A methionine near the C terminus of the sulfur carrier protein ThiS, from Pseudomonadota, offered a long, flexible, nonpolar side chain for a binder to gather around. It lay in the last strand of the protein, within the site covered by the nanobody followed here. All structures and outcomes below were predicted by models, and none was checked by experiment.

Target sequence: MRISVTVNGTKREFEAPVNIGGALKVEGYEGMLVAVAVNGHFVPKAQHGVSRLKDGDEVEIVSPMQGG

Starting nanobody: QVQLVESGGGLVQAGGSLRLSCAASGRTDGIDLLGWFRQAPGKERDIVAAIKLSSGRTYYADSVKGRFTISRDNAKNTVYLQMNSLKPEDTAVYYCNALRRGPPPPGGEVSWGQGTQVTVSS

Folding the sequences together gives this model.
Amino acid sequence: MRISVTVNGTKREFEAPVNIGGALKVEGYEGMLVAVAVNGHFVPKAQHGVSRLKDGDEVEIVSPMQGG
Amino acid sequence: QVQLVESGGGLVQAGGSLRLSCAASGRTDGIDLLGWFRQAPGKERDIVAAIKLSSGRTYYADSVKGRFTISRDNAKNTVYLQMNSLKPEDTAVYYCNALRRGPPPPGGEVSWGQGTQVTVSS
Repeated sequence: MRISVTVNGTKREFEAPVNIGGALKVEGYEGMLVAVAVNGHFVPKAQHGVSRLKDGDEVEIVSPMQGG
Repeated sequence: QVQLVESGGGLVQAGGSLRLSCAASGRTDGIDLLGWFRQAPGKERDIVAAIKLSSGRTYYADSVKGRFTISRDNAKNTVYLQMNSLKPEDTAVYYCNALRRGPPPPGGEVSWGQGTQVTVSS
């Protein structure tokens, strides 16, 4: 079953079931230091491997910037 | 380059409140969000809350939603974290940092400030 998820403002499709870790891998973020919010809620990195995405979810993938 | 300075931490009893400040100076162009992170002893640094600078939209970790509020004052170039109903589990060094959508920049080293200590006693 395929689901539609908005990632950083762009619609993406995934084969369900899919967790945040799987979505990060598909989107090219594997191994990268990113924070992930689903529907306005940040999901801790420890939960990425078990937190499933649902059809219609809104996902923000953001990274810390190099500070001064 | 942007410089971010955290302040407002302290010792507080459980159930109490604190307000943290993240003062930004220097160049802020290219920043999508400002975020608060925390690192408790022996744990990894985790994001707590963020605010999108263009719209004011807010994002929270589930562990703090309903208790913490992130806000901004664009006139002062400052972002705040209002922390209410504090629990001992909130004890950590709190950091602010800039965030952008997408992957980290190539060769990107992440720089952190000294942070501000929050200690919640029972």

Residues are numbered sequentially along each chain, rather than by an antibody scheme. At the start, the nanobody's CDR3 ran along the target strand from I61 to that methionine, M65, pairing with it backbone to backbone. L33 in CDR1 touched target V62, while CDR2 and the nearby framework covered target G40, H41 and F42. Each round edited the nanobody and was judged against the template, meaning the best design up to that point.

Round 1 combined L99F and G102L in CDR3, and the calculation strongly disfavored the pair. Binder L99 had rested against target V62, S63 and P64, while the backbone of G102 hydrogen-bonded to target I61 and S63. The variant could not be placed reliably on the target. Added bulk may have crowded the paired strands, but either edit could have been responsible.

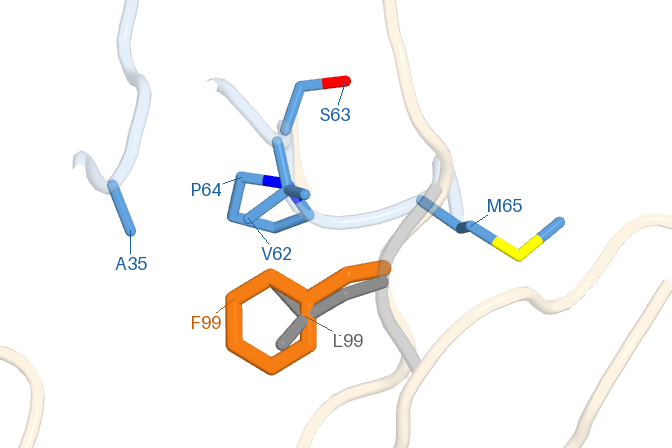
L99F is shown near target V62, S63 and P64, with the old side chain in gray, the new one in orange and target residues in blue. Here and below, any dashes link polar atoms that lie close in one sampled model; the text follows the consensus of the predictions, so the two can differ.

Round 2 tried N97P and P103V, also in CDR3, and predicted affinity was essentially unchanged. Proline at 97 settled against target P64, which the asparagine had only grazed, and valine at 103 kept the contacts with target Y29 and M32. Meanwhile binder L99 slipped off target V62 and S63, and binder Y60 lost its backbone bond to target G40. Gains and losses may have cancelled, and the starting design remained the template.

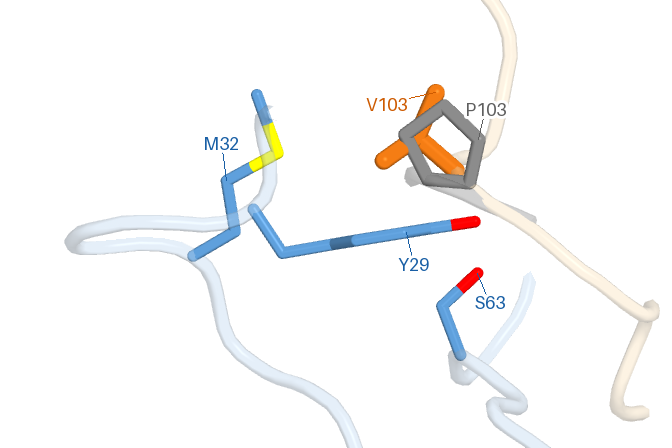
P103V is shown with target Y29, M32 and S63.

In round 3, N97S and R101L were made together, and the modelled interface improved. The small serine hydrogen-bonded to the backbone of target Q66. Leucine at 101 still lay against target N8, but gave up the arginine's hydrogen bond there and its salt bridge to target E60, which binder R57 took over. The target's tail also engaged the framework, with G68 touching binder E6 and pairing with the backbone of binder C96. This hold on the tail plausibly outweighed the losses, which included some packing on target M65. Neither edit could be credited alone, and both entered the template.

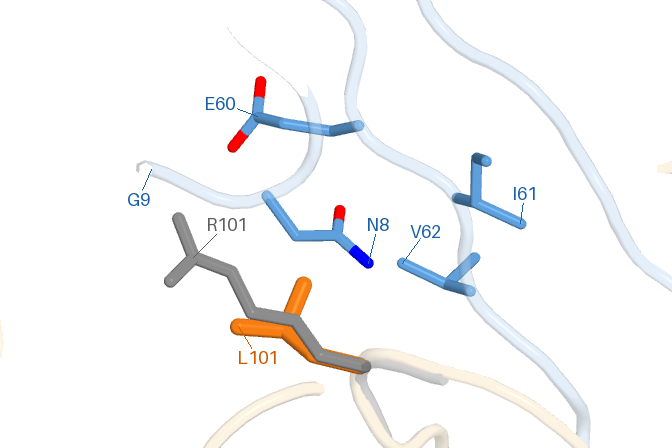
R101L is shown beside target N8, E60, I61 and V62.

Round 4 introduced Y59E in CDR2, which was predicted to destabilize the complex severely. The tyrosine had covered target G40, F42 and E60 and hydrogen-bonded to the last of these. With glutamate, no dependable binding mode emerged. The likely reason was that it removed a broad nonpolar surface while putting a negative charge beside the target's own E60.

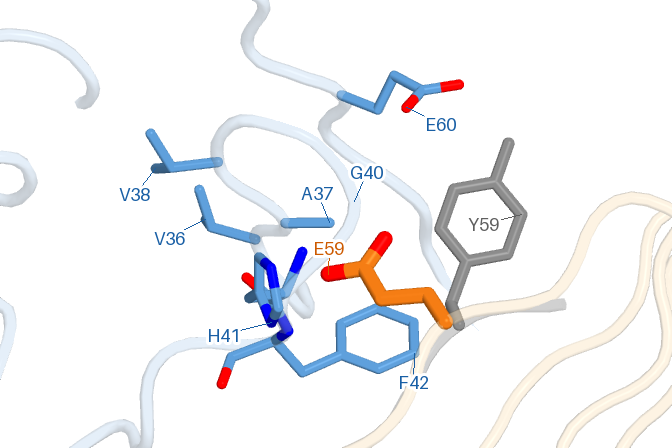
Y59E is shown among target A37, G40, F42 and E60.

Round 5 paired R100S with V110G in CDR3, and predicted affinity decreased. Serine at 100 preserved the backbone bond to target S63 and the contact with target M65, and even added a hydrogen bond to S63. Glycine at 110, however, had nothing to replace the valine's packing on target P64, M65 and Q66. Binder W112 also left target G67, and binder P103 lost its bond to target S63. The missing valine seemed the likelier cause, although it was not tested separately.

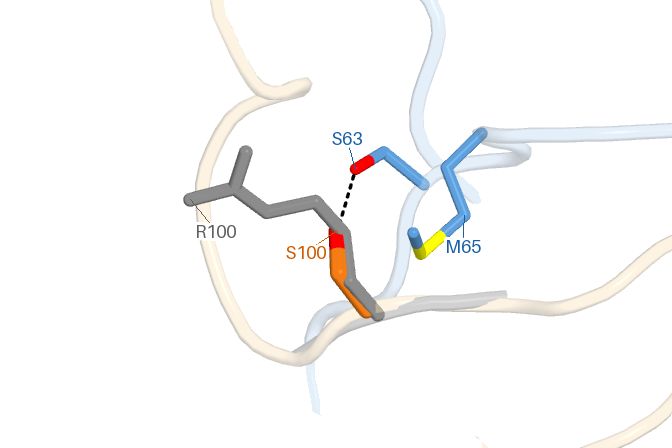
R100S is shown with target S63 and M65.

Y59F and G102E followed in round 6, and the calculation showed no real preference. Phenylalanine lacked the hydroxyl that had bonded to target E60, but kept the ring's packing and extended it to target A37. Glutamate at 102 retained the backbone bond to target S63 and lost the one to I61. Elsewhere, binder R57 lost its salt bridge to target E60, while new packing appeared along target P64 to Q66. The result hinted that the hydroxyl at 59 was dispensable, but the template stayed as it was.

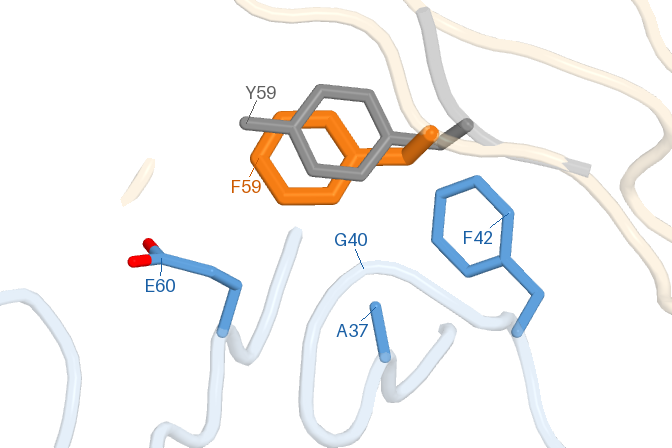
Y59F is shown against target A37, G40, F42 and E60.

Round 7 made the single edit L33Q in CDR1, and the modelled interface deteriorated sharply. The leucine had met target V62, one hydrocarbon side chain against another, and the glutamine variant found no convincing position on the target. An amide gives up hydrogen bonds to water when it is buried, and a valine side chain offers none in return, which probably explained the result.

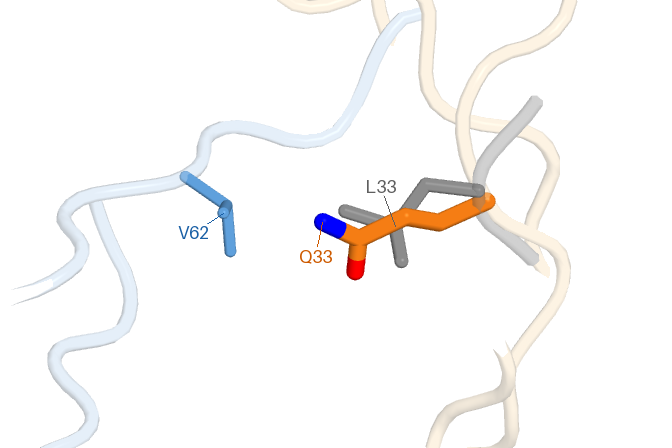
L33Q is shown next to target V62.

Round 8 tried L33E at the same position, and it too was heavily disfavored by the calculation. Again the leucine's contact with target V62 gave way to an uncertain placement of the whole binder. A carboxylate is costlier still to bury, and target E60 lay nearby. Since neutral glutamine had also fared badly, polarity seemed a sufficient explanation without charge repulsion.

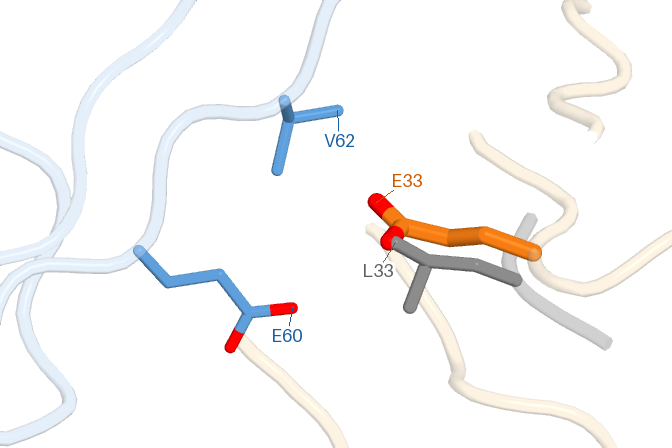
L33E is shown near target E60 and V62.

Round 9 returned to CDR2 with Y59M, which was predicted to stabilize the complex. Methionine lay across target G40, F42 and E60 as tyrosine had, without the hydrogen bond to E60. The salt bridge from binder R57 to target E58 and the hydrogen bond from binder K65 to target H41 also disappeared, so the contacts did not explain the gain. A flexible nonpolar chain may simply have fitted this patch better than a rigid ring, and far better than a charge. Y59M joined the template.

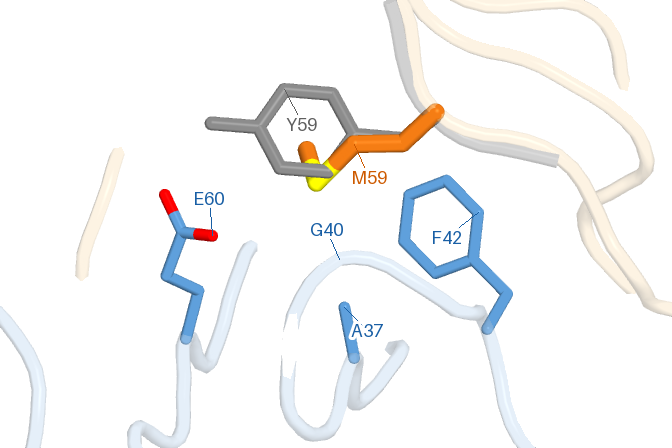
Y59M is shown with target A37, G40, F42 and E60.

With R100P and V110Q in round 10, predicted affinity decreased steeply. Binder R100 had paired its backbone with target S63 and leaned on M65, while binder V110 lay against target P64 and M65. The variant had no well-defined docking position. Proline lacks the backbone NH used in strand pairing, which serine had retained at 100, and glutamine brought a polar group to a nonpolar contact. Either could have done the damage.

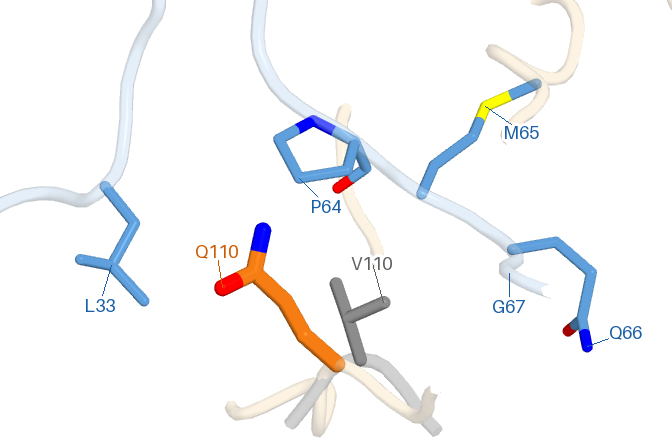
V110Q is shown alongside target P64, M65, Q66 and G67.

Round 11 tested S97I, and the calculation disfavored it by a wide margin. The serine's hydrogen bond to the backbone of target Q66 was gone, and the isoleucine merely brushed target V62 as the binder shifted. Binder V2, L4 and E6 all lost their hold on the target's tail, from Q66 to G68, and a new salt bridge from binder K52 to target E60 did not compensate. Because asparagine and proline had been accommodated earlier, the trouble was probably isoleucine's branched bulk as well as the missing hydroxyl.

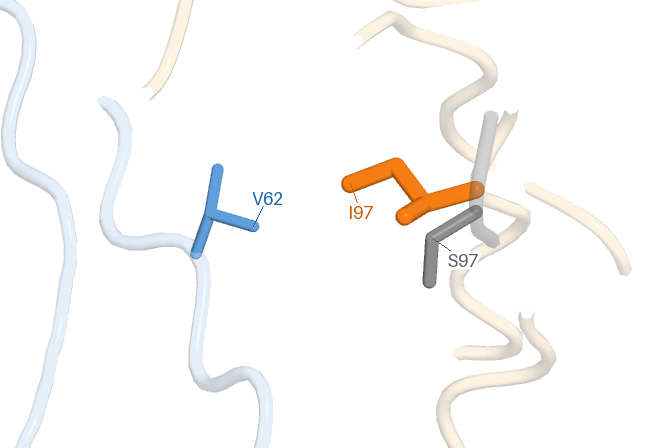
S97I is shown with target V62.

Round 12 shortened a CDR1 side chain with I31V, leaving predicted affinity about level. The isoleucine had no persistent target contact in this template, whereas valine touched target M65. Binder L4 also reached target Q66, binder F37 met target P64, and binder K52 formed a salt bridge with target E60. These additions brought no clear benefit, and the edit was not kept.

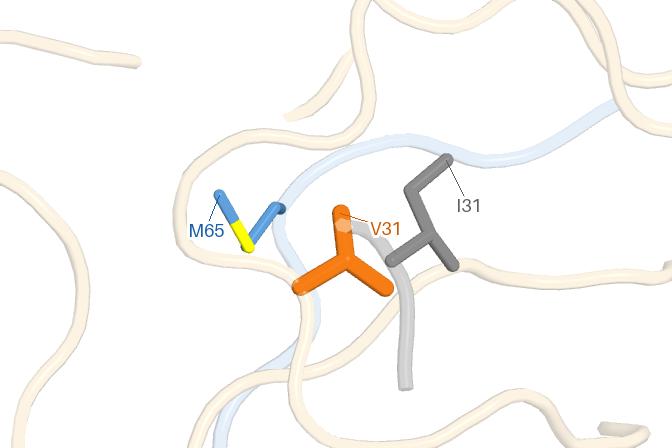
I31V is shown beside target M65.

Round 13 combined L33G with P103A, and the modelled interface deteriorated. Glycine left target V62 without its partner at 33. Alanine at 103 touched target Y29 and M32 but lacked the backbone bond to target S63 seen with proline, and binder L101 came away from target N8. Lost nonpolar cover on V62 was a plausible cause, though P103A may have contributed. The setback was milder than with glutamine or glutamate, suggesting that a gap at 33 cost less than a buried polar group.

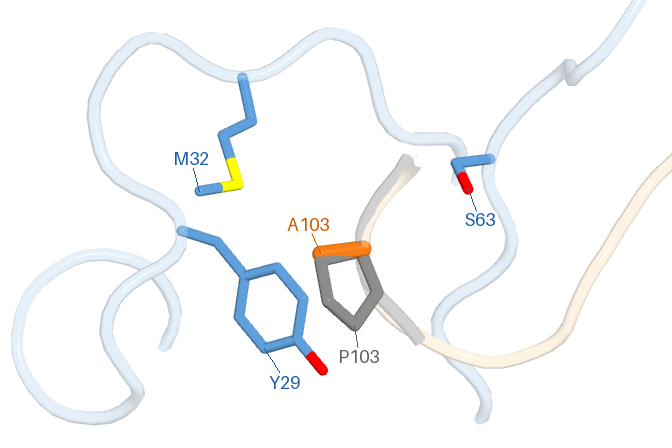
P103A is shown near target Y29, M32 and S63.

Round 14 brought G102L and P104M into CDR3, a pair predicted to destabilize the complex greatly. Leucine at 102 touched target Y29 and I61, but both of the glycine's backbone bonds, to target I61 and S63, were lost. Methionine at 104 kept the proline's contacts with target M32 and S63. Between them, binder P103 lost its grip on target Y29 and S63. Replacing a glycine and a proline together probably reshaped the loop, and the new packing did not make up for it.

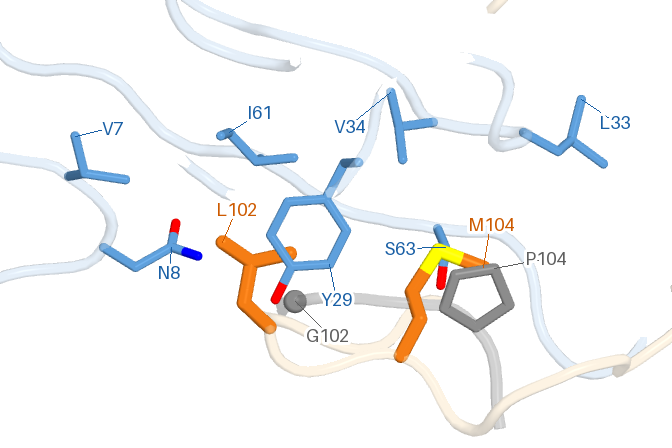
G102L and P104M are shown with target N8, Y29, I61 and S63.

In round 15 the edit was L33F, and predicted affinity increased. Phenylalanine packed against target V62 as leucine had, presumably covering it more fully while keeping the contact nonpolar. That reading fitted the poorer results with glutamine, glutamate and glycine. Binder L4, I31 and F37 gained contacts with target Q66, M65 and P64 respectively, while binder L101 loosened from target N8. Similar gains had appeared in round 12 without benefit, so the ring itself was the likelier explanation. L33F was carried into the template.

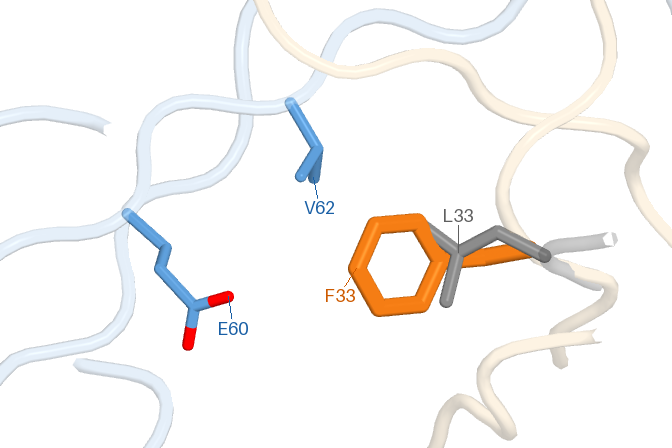
L33F is shown with target E60 and V62.

Round 16 examined P104Y alone, and the modelled interface deteriorated drastically. The proline had sat against target M32 and S63, and with tyrosine the complex could no longer be modelled with confidence. The large ring may not have fitted, or the loop may have needed proline's rigidity. Both ideas were compatible with the earlier variant carrying methionine here.

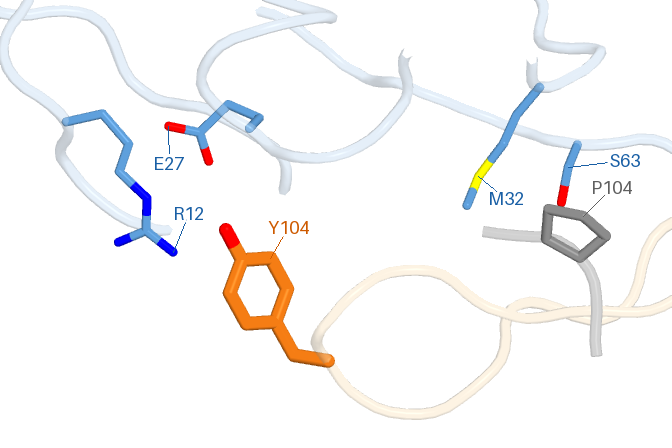
P104Y is shown near target E27, M32 and S63.

L101I, in round 17, was neither favored nor disfavored to any clear degree. The leucine only skimmed target N8 and E60 to V62, and isoleucine made firmer contact with N8. The choice between these two similar side chains apparently mattered little, so leucine stayed.

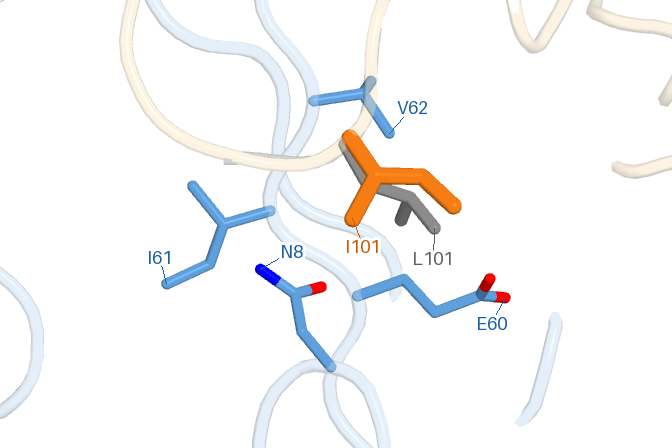
L101I is shown among target N8, E60, I61 and V62.

Round 18 made G102S on its own, and it was predicted to destabilize the complex. Serine kept the backbone bond to target S63 but lost the pairing with target I61, as glutamate and leucine had. Binder P103 and P105 lost their contacts with target S63 and M65 respectively, although binder L101 gained some with target N8 and E60. Glycine probably allowed a backbone shape that best suited pairing with I61. The even result with G102E, made alongside Y59F, suggested that this loss could sometimes be offset.

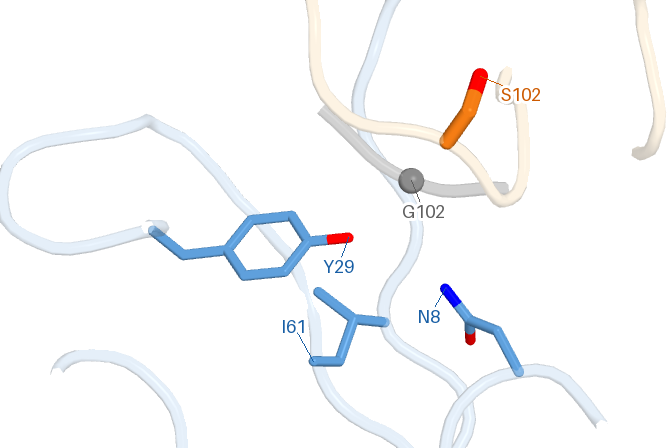
G102S is shown with target N8, Y29 and I61.

Round 19 removed a side chain with I31G, and predicted affinity hardly moved. The isoleucine had rested on target M65 in this template, and glycine scarcely reached it. Together with the valine result, this suggested that position 31 contributed little, and the template was retained.

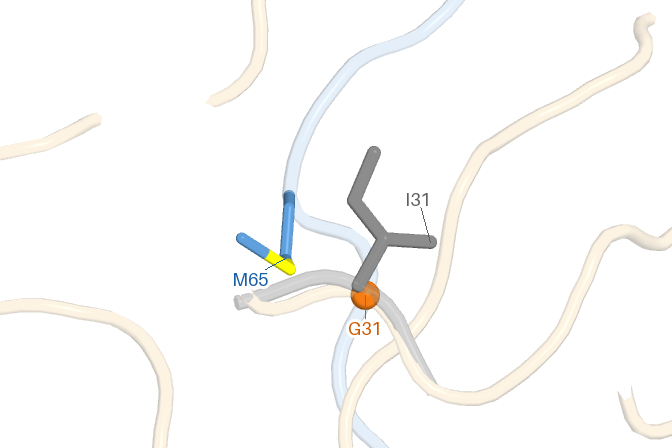
I31G is shown next to target M65.

The best design overall was the one from round 15, carrying L33F, Y59M, N97S and R101L. The calculation favored it strongly over the starting nanobody, and its interface was modelled with confidence.

Final nanobody: QVQLVESGGGLVQAGGSLRLSCAASGRTDGIDFLGWFRQAPGKERDIVAAIKLSSGRTMYADSVKGRFTISRDNAKNTVYLQMNSLKPEDTAVYYCSALRLGPPPPGGEVSWGQGTQVTVSS

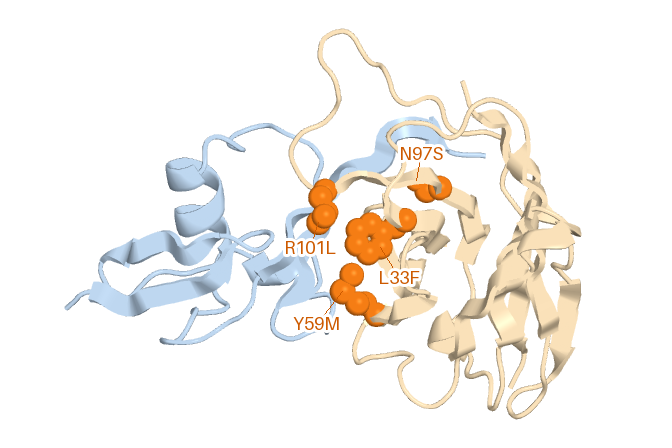
The whole final complex is shown with the target in pale blue, the binder in pale orange and the side chains that differ from the start as orange spheres.

Overall, the predictions favored a binder that paired backbone to backbone with the target from I61 to G68 and covered the nearby side chains with nonpolar ones. Target V62 was best served by a large hydrophobic residue at binder position 33, with phenylalanine preferred. The patch around target G40 and F42 suited methionine at 59, with aromatic rings also accommodated. At 97, a small serine able to bond to the backbone of target Q66 was favored, in company with leucine at 101.

The calculations also supported keeping G102 and P104 in the binder's loop and, on the weaker evidence of paired edits, L99, V110 and a backbone NH at 100. Position 31 was permissive, and 101 accepted leucine or isoleucine. What the predictions argued against was a polar residue at 33, an acidic one at 59, branched bulk at 97, a large ring at 104, and edits that disturbed CDR3's backbone pairing with the target strand.